Designing a minibinder against holo-[acyl-carrier-protein] synthase

The target is holo-[acyl-carrier-protein] synthase from a Chloroflexota bacterium, the enzyme that attaches the phosphopantetheine arm to acyl carrier protein. The binder is an 88-residue helical minibinder. Every structure and every binding outcome below comes from a structure prediction model; nothing here has been measured in a laboratory.

Target sequence: MLRDPSYQHELPALGVDIVRVERIAGVLQRHPTRFEARVLTDAERSYVRARPENMAGRWAAKEAVSKVLGLGVRGIGWREIEIERLSTGQPMVRLHGNAALRAVQLGIAAIAVSITHEREYAVAVAFGQRTAIEA

Starting binder sequence: MKYKNLTEEEKEIVEVALEALRKKYSEEEIEEIKENLKERIDNGMSDEDFEEFIEDLKEFQDENGELALEDVKDAFFMYGPPLPDDLR

Structure prediction before any mutation:
Amino acid sequence: MLRDPSYQHELPALGVDIVRVERIAGVLQRHPTRFEARVLTDAERSYVRARPENMAGRWAAKEAVSKVLGLGVRGIGWREIEIERLSTGQPMVRLHGNAALRAVQLGIAAIAVSITHEREYAVAVAFGQRTAIEA
Amino acid sequence: MKYKNLTEEEKEIVEVALEALRKKYSEEEIEEIKENLKERIDNGMSDEDFEEFIEDLKEFQDENGELALEDVKDAFFMYGPPLPDDLR
């Protein structure tokens, strides 16, 4: 028996974000240690080069993931959304704390993310795969 | 965390931050920022986020207890509601 296709939560959840690299560069210049500590998990800090474009890319990714979760960063800390780097270089999303709980509440089984950046902008897209709903 | 439950110290640092923002924003914009911040504190910050927001503001204070506009904008960028020109 196929599920009713009109059910609104059957569609994948999407999030996109764009951020100016210079905005991130300014924060890094004024507060280099605090900004990294507030935004990145300890694991992320071990392999992220603290260049503005790299930080901007991770910021955009965390924002895009937060939009998949339907709240932006409302009630979810930046370190609750971790962007892992696989040995292949591929980014993978790991959720912690309230972000993980929110994904469960929304029926989101996994989140994929893609990141790109240039001198002026970083852009990230996140895609949430929903679990199948069983009756 | 609820805005109405802020300690006097926390209220004081928030007022210092708002005073710094007055260097750029009109009184009408400041009232909007205050309401957005109250709503963010009530509904959008974890207890940890709020503690870090306050800690960062305290750390950013100079010897006179004042805050620079750009440092307050950075704290709002990390934790607070969007400021009028951060989105543009």

The site on the target is strongly basic. R23, R30, R34 and R38 line its helices, with R79 close by. Among them lie greasy or aromatic residues, namely I24, V27, F35, W59 and W78, along with H31 and a glycine-rich loop around G75 to G77. The starting binder meets this surface mostly with its third and fourth helices. Acids such as E52, E55, D56, E70 and D74 face the target's arginines, while the binder's F60 and F77 supply aromatic contact. Each step below changes the best design so far, called the incumbent, and compares the result with it.

Step 1. Would the E52→R, D56→E variant bind the target better or worse than the incumbent? Prediction: much worse, so the incumbent stays. Both residues sit on the binder's helix 3. E52 forms salt bridges with the target's R38 and R79, and as arginine it has no lasting contact. D56 pairs with the target's R34 and R38, and as glutamate it keeps only R34. A likely reason is charge, since R52 brings a positive side chain to an already positive surface. The two changes came together, so their shares can't be separated.

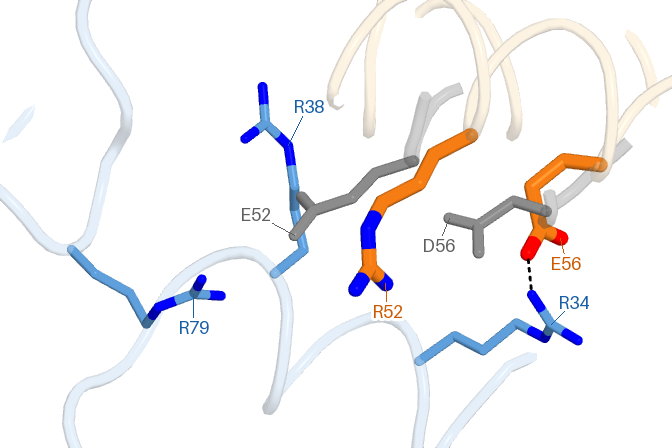
Close-up of E52→R and D56→E near the target's R34, R38 and R79, with the old side chains gray, the new ones orange and the target's residues blue. The close-ups each come from a single predicted structure, whose polar contacts are dashed; the discussion ignores those that don't recur across predictions.

Step 2. Quick sanity check on D74→F with F77→L, both on the binder's helix 4: gain, loss or wash? Prediction: a loss, and the incumbent stays. D74 pairs with the target's R23 and R30 and hydrogen-bonds to H31. F74 gives that up and rests on V27 and F35 instead. F77 lies across R23, I24, V27 and W59, but L77 keeps only W59. The loss probably reflects a missing acid, a smaller greasy side chain, or both.

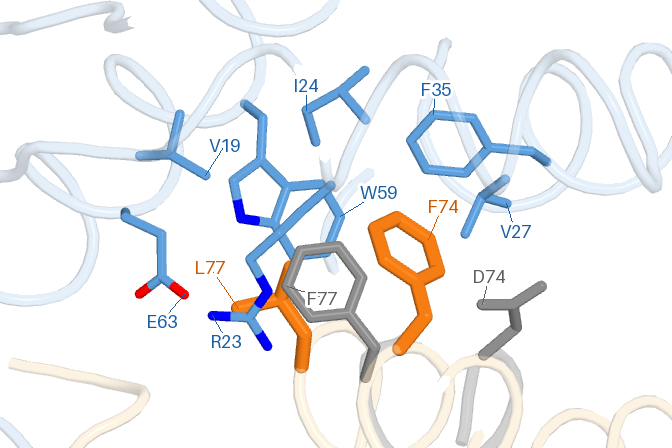
Close-up of D74→F and F77→L, with the target's R23, I24, V27, F35 and W59 among the residues drawn.

Step 3. In a hypothetical where the incumbent acquires E70→F and F77→V, which direction would binding move? Prediction: sharply downward, and the incumbent stays. In the incumbent, the binder's E70 pairs with the target's R30, and F77 covers R23, I24, V27 and W59. For this variant the model settles on no reliable arrangement, so there are no new contacts to read. The pair removes an acid and shrinks an aromatic, and either could plausibly hurt.

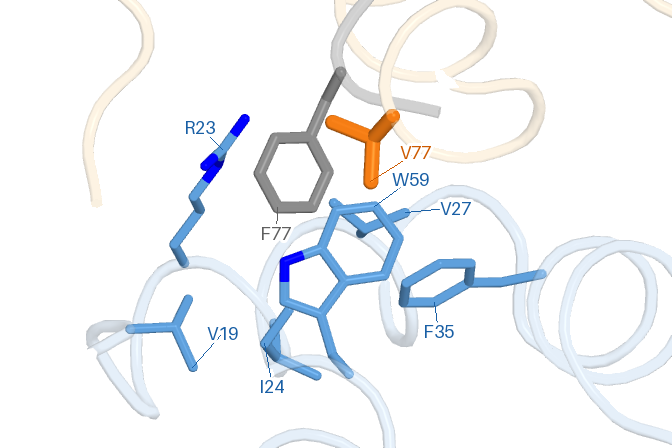
Close-up of F77→V beside the target's R23, I24, V27 and W59.

Step 4. How does F60→G with D71→S look for binding? Prediction: poor, with binding much weaker, and the incumbent is kept. F60, on the binder's helix 3, lies against the target's H31 and R34. D71, on helix 4, touches H31 and hydrogen-bonds to it. Neither replacement holds a lasting contact. Glycine has no side chain to offer, which probably matters, though the step can't divide the blame between the two positions.

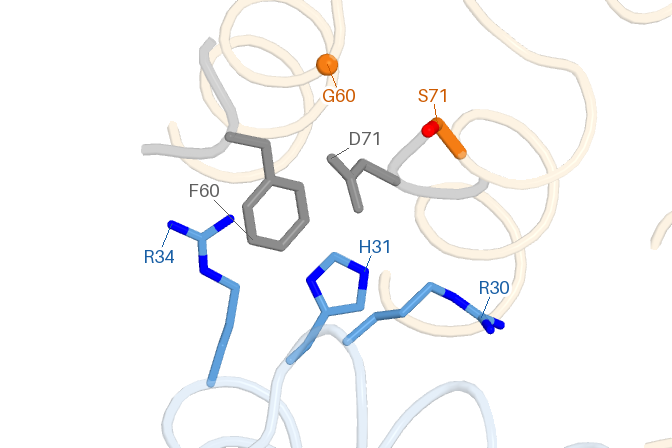
Close-up of F60→G and D71→S near the target's R30, H31 and R34.

Step 5. Had the designers chosen D56→M and F77→Y, would the binder have held the target more firmly? Prediction: no, about as firmly as before, so the incumbent stays. M56 gives up D56's salt bridges to the target's R34 and R38 but rests on H31 and R34. Y77 keeps R23, I24 and W59 and loses V27. The binder's E52 also loses its salt bridges to R38 and R79. The contacts alone don't explain why so many lost charge pairs cost so little here.

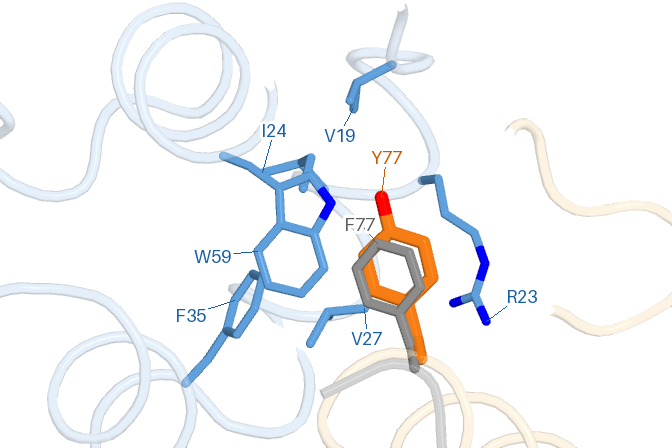
Close-up of F77→Y beside the target's R23, I24, V27 and W59.

Step 6. I'd be very thankful to know whether the D74→F, F77→H variant loses or gains affinity relative to the incumbent. Prediction: it loses a great deal, and the incumbent stays. F74 swaps D74's charge pairs with the target's R23 and R30 for contact with V27, F35, V39 and W59. H77 leaves R23, I24 and V27, keeps W59, and reaches W78 and E63, hydrogen-bonding to the latter. The whole binder also shifts on the surface, so no single contact can be held responsible.

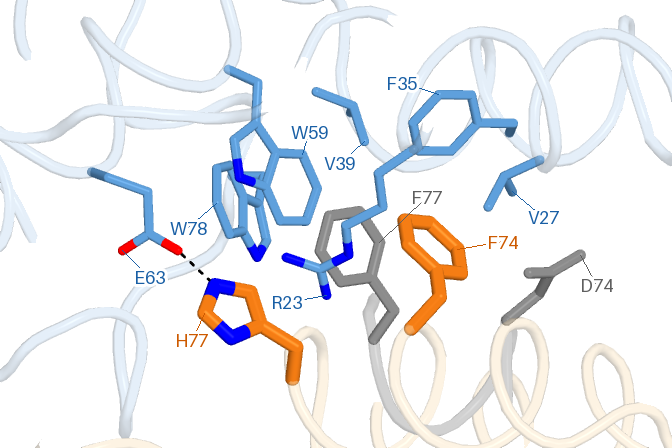
Close-up of D74→F and F77→H, with the target's R23, V27, F35, W59, E63 and W78 among the residues drawn.

Step 7. Would the G44→E, F77→E variant bind better or worse than the incumbent? Prediction: much worse, and the incumbent stays. G44, on the binder's helix 2, shares a backbone hydrogen bond with the target's G75; E44 loses it and lies against R74. E77 gains a salt bridge to R23 and still touches W59, but it leaves I24 and V27. A charged side chain is probably a poor stand-in for an aromatic beside those greasy residues, although the change at 44 may contribute.

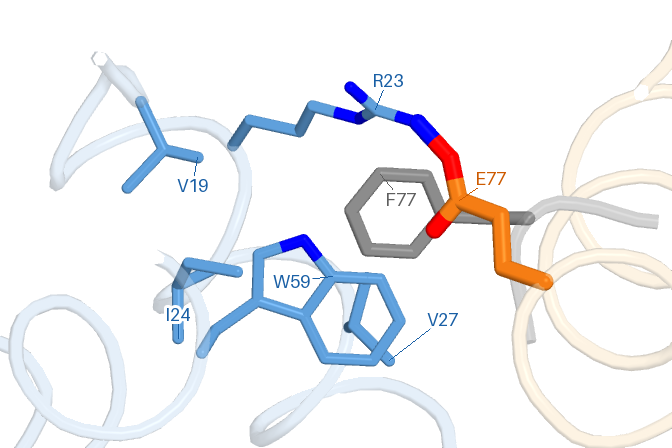
Close-up of F77→E beside the target's R23, I24, V27 and W59.

Step 8. Quick sanity check on F77→Y by itself: gain, loss or wash? Prediction: a loss, so the incumbent stays. Y77 keeps F77's contacts with the target's R23, I24 and W59 but drops V27. Nearby, the binder's D74 loses its salt bridge to R23. Tyrosine is more polar than phenylalanine, which may suit this greasy patch less well. Here the change stands alone, so the predicted loss belongs to it; with D56→M alongside, the same change came out level.

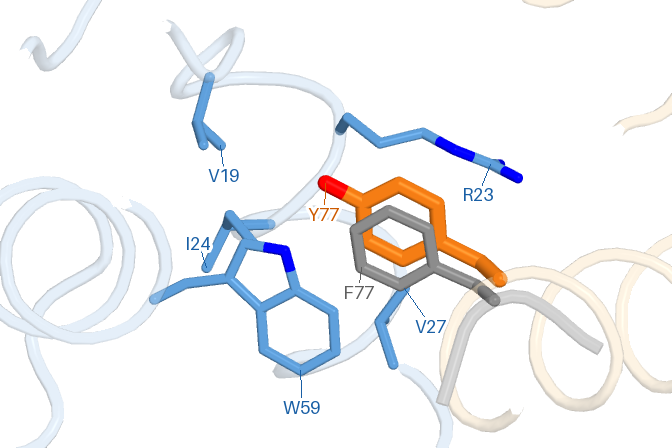
Close-up of F77→Y alone, beside the target's R23, I24, V27 and W59.

Step 9. In a hypothetical where the incumbent acquires F60→Y, which direction would binding move? Prediction: probably nowhere, and the incumbent stays. Y60 rests on the target's H31 and R34 just as F60 does, and adds a hydrogen bond to H31. Elsewhere, the binder's Y79 loses its contact with R38. The aromatic ring is retained, which probably explains why the position tolerates the change.

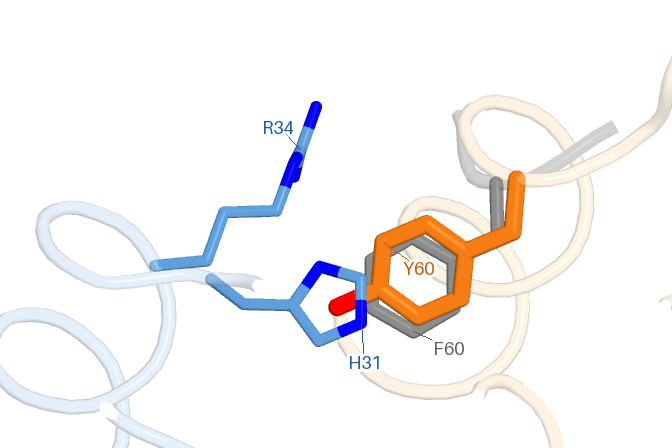
Close-up of F60→Y against the target's H31 and R34.

Step 10. How does N43→S with D74→G look for binding? Prediction: unfavorable, with binding weaker, and the incumbent is kept. On helix 2, residue 43 only grazes the target's R74 before and after. D74 loses much more: its salt bridges to R23 and R30 and its hydrogen bond to H31 vanish, leaving G74 with a slight touch on V27. The binder's D71 picks up R30, while E70 lets it go. Losing an acid among arginines is the likelier cause, though the changes weren't tested apart.

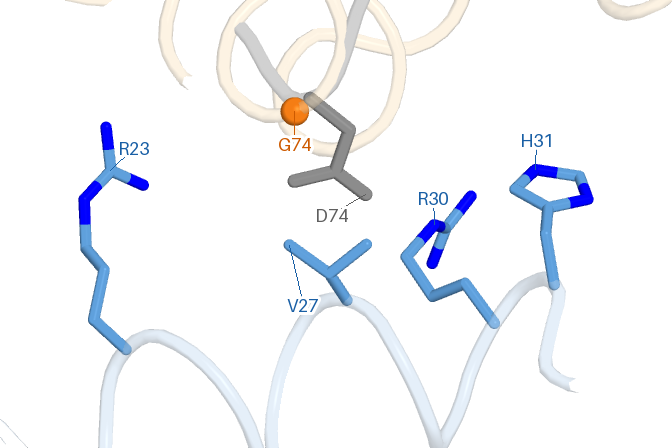
Close-up of D74→G near the target's R23, V27, R30 and H31.

Step 11. Had the designers chosen E55→S and D74→P, would the binder have gripped the target more firmly? Prediction: no, far less firmly, and the incumbent stays. E55, on helix 3, pairs with the target's R38, and D74 pairs with R23 and R30. The model finds no dependable placement for the variant, so its contacts can't be read. Both changes remove an acid, and proline commonly disturbs a helix; either may be involved.

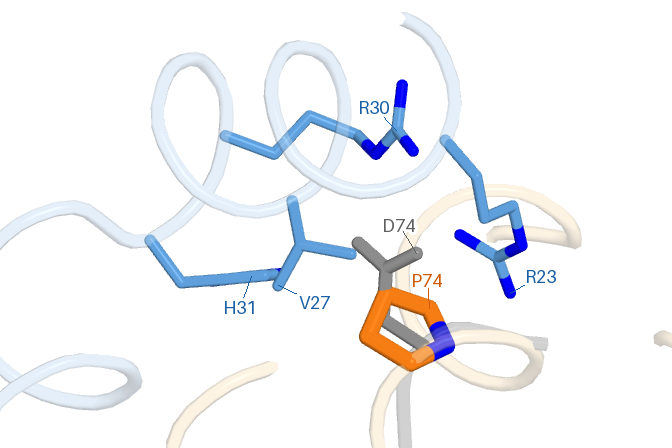
Close-up of D74→P, laid onto the earlier design's pose, near the target's R23, V27, R30 and H31.

Step 12. I'd be very thankful to know whether G80→R loses or gains affinity relative to the incumbent. Prediction: it gains, and the variant becomes the new incumbent. G80 sits in the loop after the binder's helix 4 and has no lasting contact. R80 forms a salt bridge with the target's E63, hydrogen-bonds to S66 and to the backbone of I76, and lies against W78. The likely reason is charge: this corner of a basic site offers an acid, and arginine can pair with it.

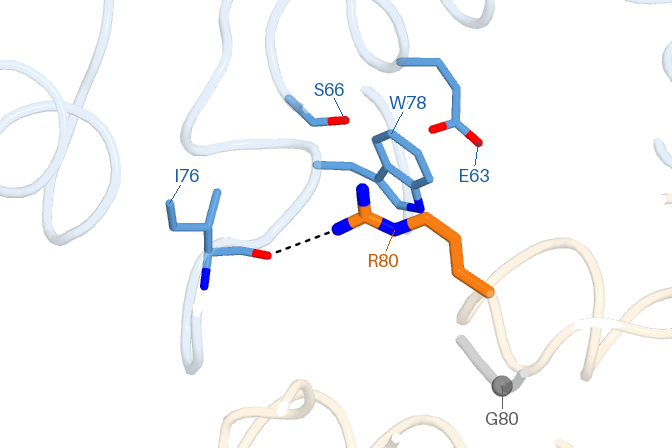
Close-up of G80→R with the target's E63, S66, I76 and W78.

Step 13. Would the M45→L, D56→F variant bind better or worse than the incumbent, which now carries R80? Prediction: much worse, so that incumbent stays. M45, in a binder loop, only brushes the target's G75, while D56 pairs with R34 and R38. The model reaches no trustworthy pose, leaving the new contacts unknown. Losing the acid at 56 may matter, but methionine there came out level in other company, so charge alone is not a safe explanation.

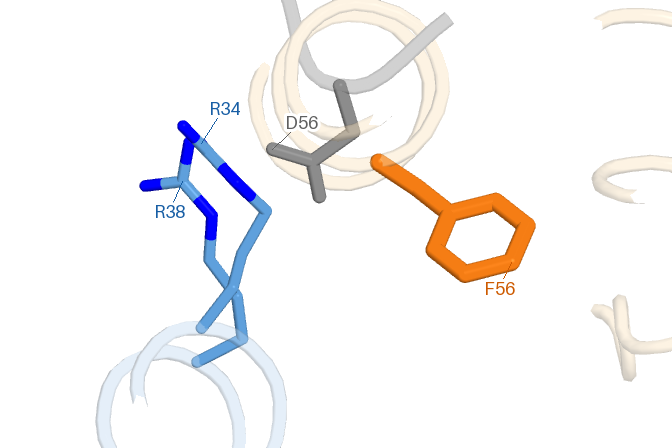
Close-up of D56→F, laid onto the earlier design's pose, near the target's R34 and R38.

Step 14. Quick sanity check on D49→Q with L69→P: gain, loss or wash? Prediction: a gain, and both changes are carried forward. D49, on helix 3, just grazes the target's I76 and G77; Q49 settles against G77. Residue 69, at the helix 4 end of the binder, has no lasting contact either way. The extra touch at G77 is small, so the contacts explain the gain only weakly, and the credit can't be assigned.

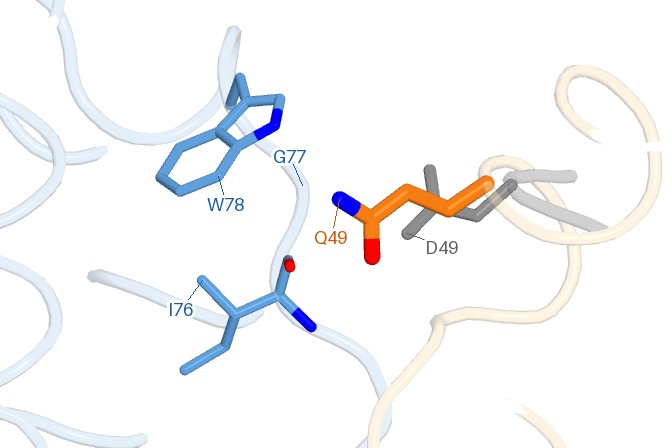
Close-up of D49→Q near the target's I76, G77 and W78.

Step 15. In a hypothetical where the incumbent acquires K73→R and P81→I, which direction would binding move? Prediction: upward, and the pair joins the incumbent. K73, on helix 4, makes a hydrogen bond to the target's R23 through its backbone, and R73 keeps it. The new side chain sits near R23, a like charge that should not help. Residue 81, in the loop beyond, has no lasting contact before or after. The contacts don't explain this gain.

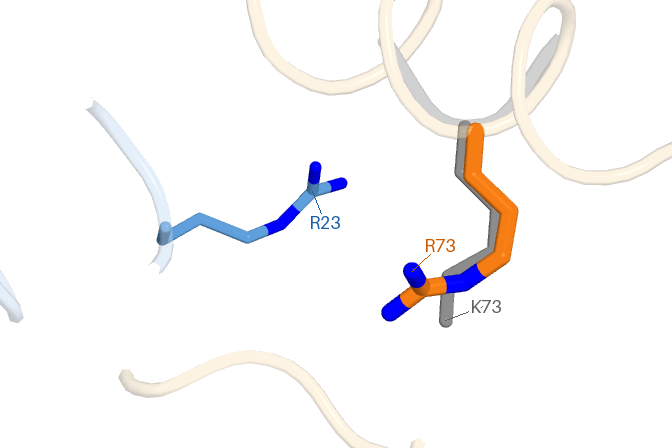
Close-up of K73→R near the target's R23.

Step 16. How does E70→D look for binding? Prediction: unremarkable, with binding about the same, so the incumbent stays. E70, on helix 4, touches the target's R30 and forms a salt bridge with it. D70 keeps the touch but not the salt bridge. Aspartate is shorter yet carries the same charge, which may be why the change costs so little.

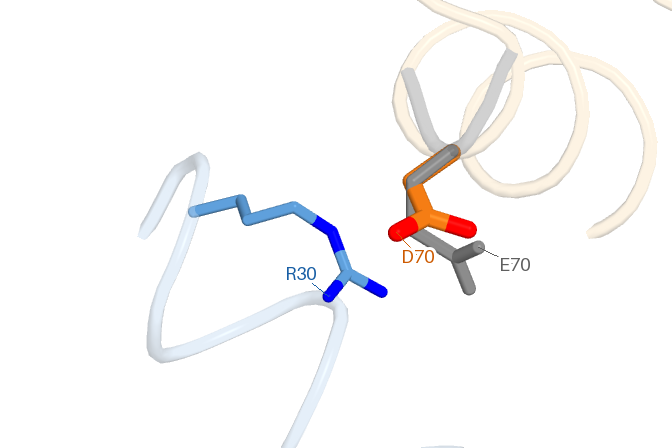
Close-up of E70→D beside the target's R30.

Step 17. Had the designers chosen F60→L, would the binder have held on more firmly? Prediction: no, less firmly, and the incumbent stays. F60 lies against the target's H31 and R34; L60 merely skims H31. Leucine is greasy but lacks an aromatic ring, and that is probably the difference, given that tyrosine held level here.

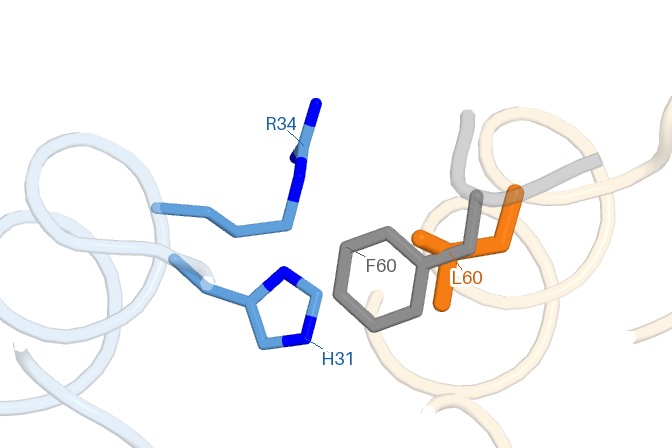
Close-up of F60→L near the target's H31 and R34.

Step 18. I'd be very thankful to know whether D42→N with Q49→D loses or gains affinity. Prediction: neither, to any clear degree, and the incumbent stays. D42, on helix 2, brushes the target's R74, and N42 loses even that. Returning residue 49 to aspartate swaps the contact with G77 for a light graze of I76 and G77. Both positions make only slight contacts, which fits a flat result. It also casts doubt on Q49 as the source of the earlier gain, though N42 could be masking a cost.

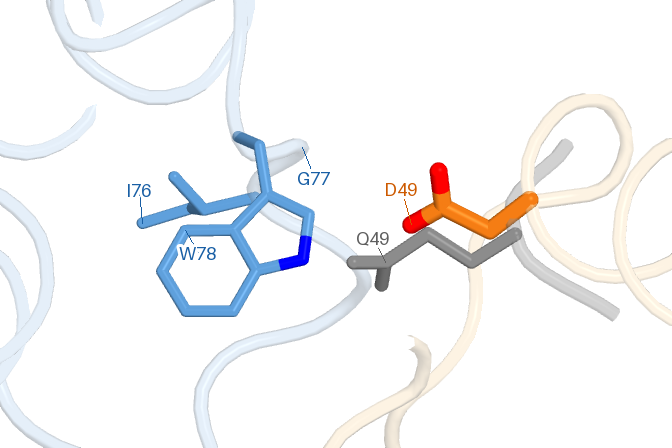
Close-up of Q49→D near the target's I76, G77 and W78.

Step 19. Would the D71→Y variant bind better or worse than the incumbent? Prediction: neither; about the same, so the incumbent stays. D71 touches the target's H31 and hydrogen-bonds to it. Y71 gives up the hydrogen bond but rests on both H31 and R30, and the binder's D74 now touches R30 too. The larger aromatic surface may offset the lost acid.

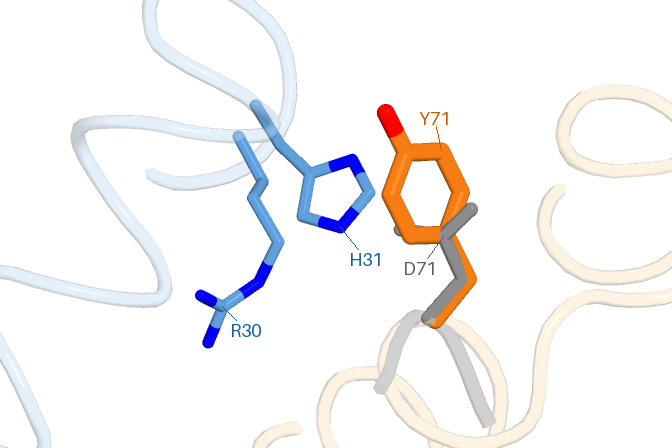
Close-up of D71→Y near the target's R30 and H31.

The best design overall is therefore the incumbent from step 15, carrying D49→Q, L69→P, K73→R, G80→R and P81→I. It is predicted to bind much better than the starting design, with a confidently modelled interface.

Final binder sequence: MKYKNLTEEEKEIVEVALEALRKKYSEEEIEEIKENLKERIDNGMSDEQFEEFIEDLKEFQDENGELAPEDVRDAFFMYRIPLPDDLR

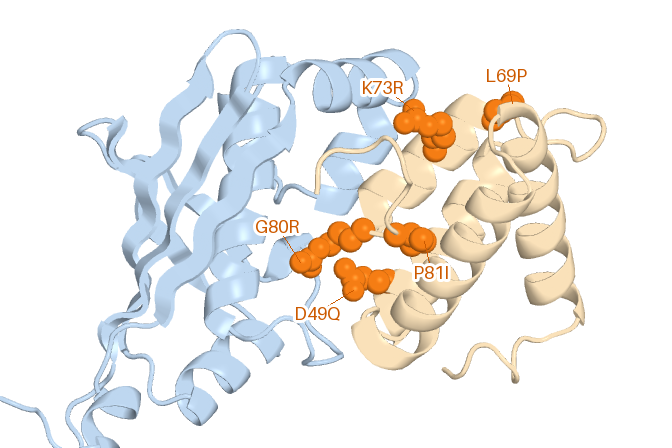
The whole final complex, with the target pale blue, the binder pale orange and the side chains that differ from the start shown as orange spheres.

What does this target want from a binder? The predictions favor acids facing its arginines. In the final model, the binder's E48, E52, E55, D56, E59, E70 and D74 all pair with arginines on the target. The evidence is uneven, though. Every replacement of D74 came out worse, always alongside another change. E70 tolerates aspartate, D71 tolerates tyrosine, and D56 gave mixed results, so not every acid looks essential.

Position 77 favors phenylalanine against R23, I24 and W59. Tyrosine alone is predicted to weaken binding, and leucine, valine, histidine and glutamate all appeared in losing pairs. Position 60 needs an aromatic beside H31 and R34: phenylalanine and tyrosine look equivalent, while leucine falls short.

Position 80 favors arginine, which reaches the target's E63. It is the one gain traced to a single change. The gains that arrived with residues 49 and 69, and with 73 and 81, remain unassigned.

The predictions advise against placing positive charge where the binder faces R38 and R79, trimming the aromatics at 60 and 77, or giving up the acid at 74. They favor saving a positive side chain for the corner where the target offers an acid of its own.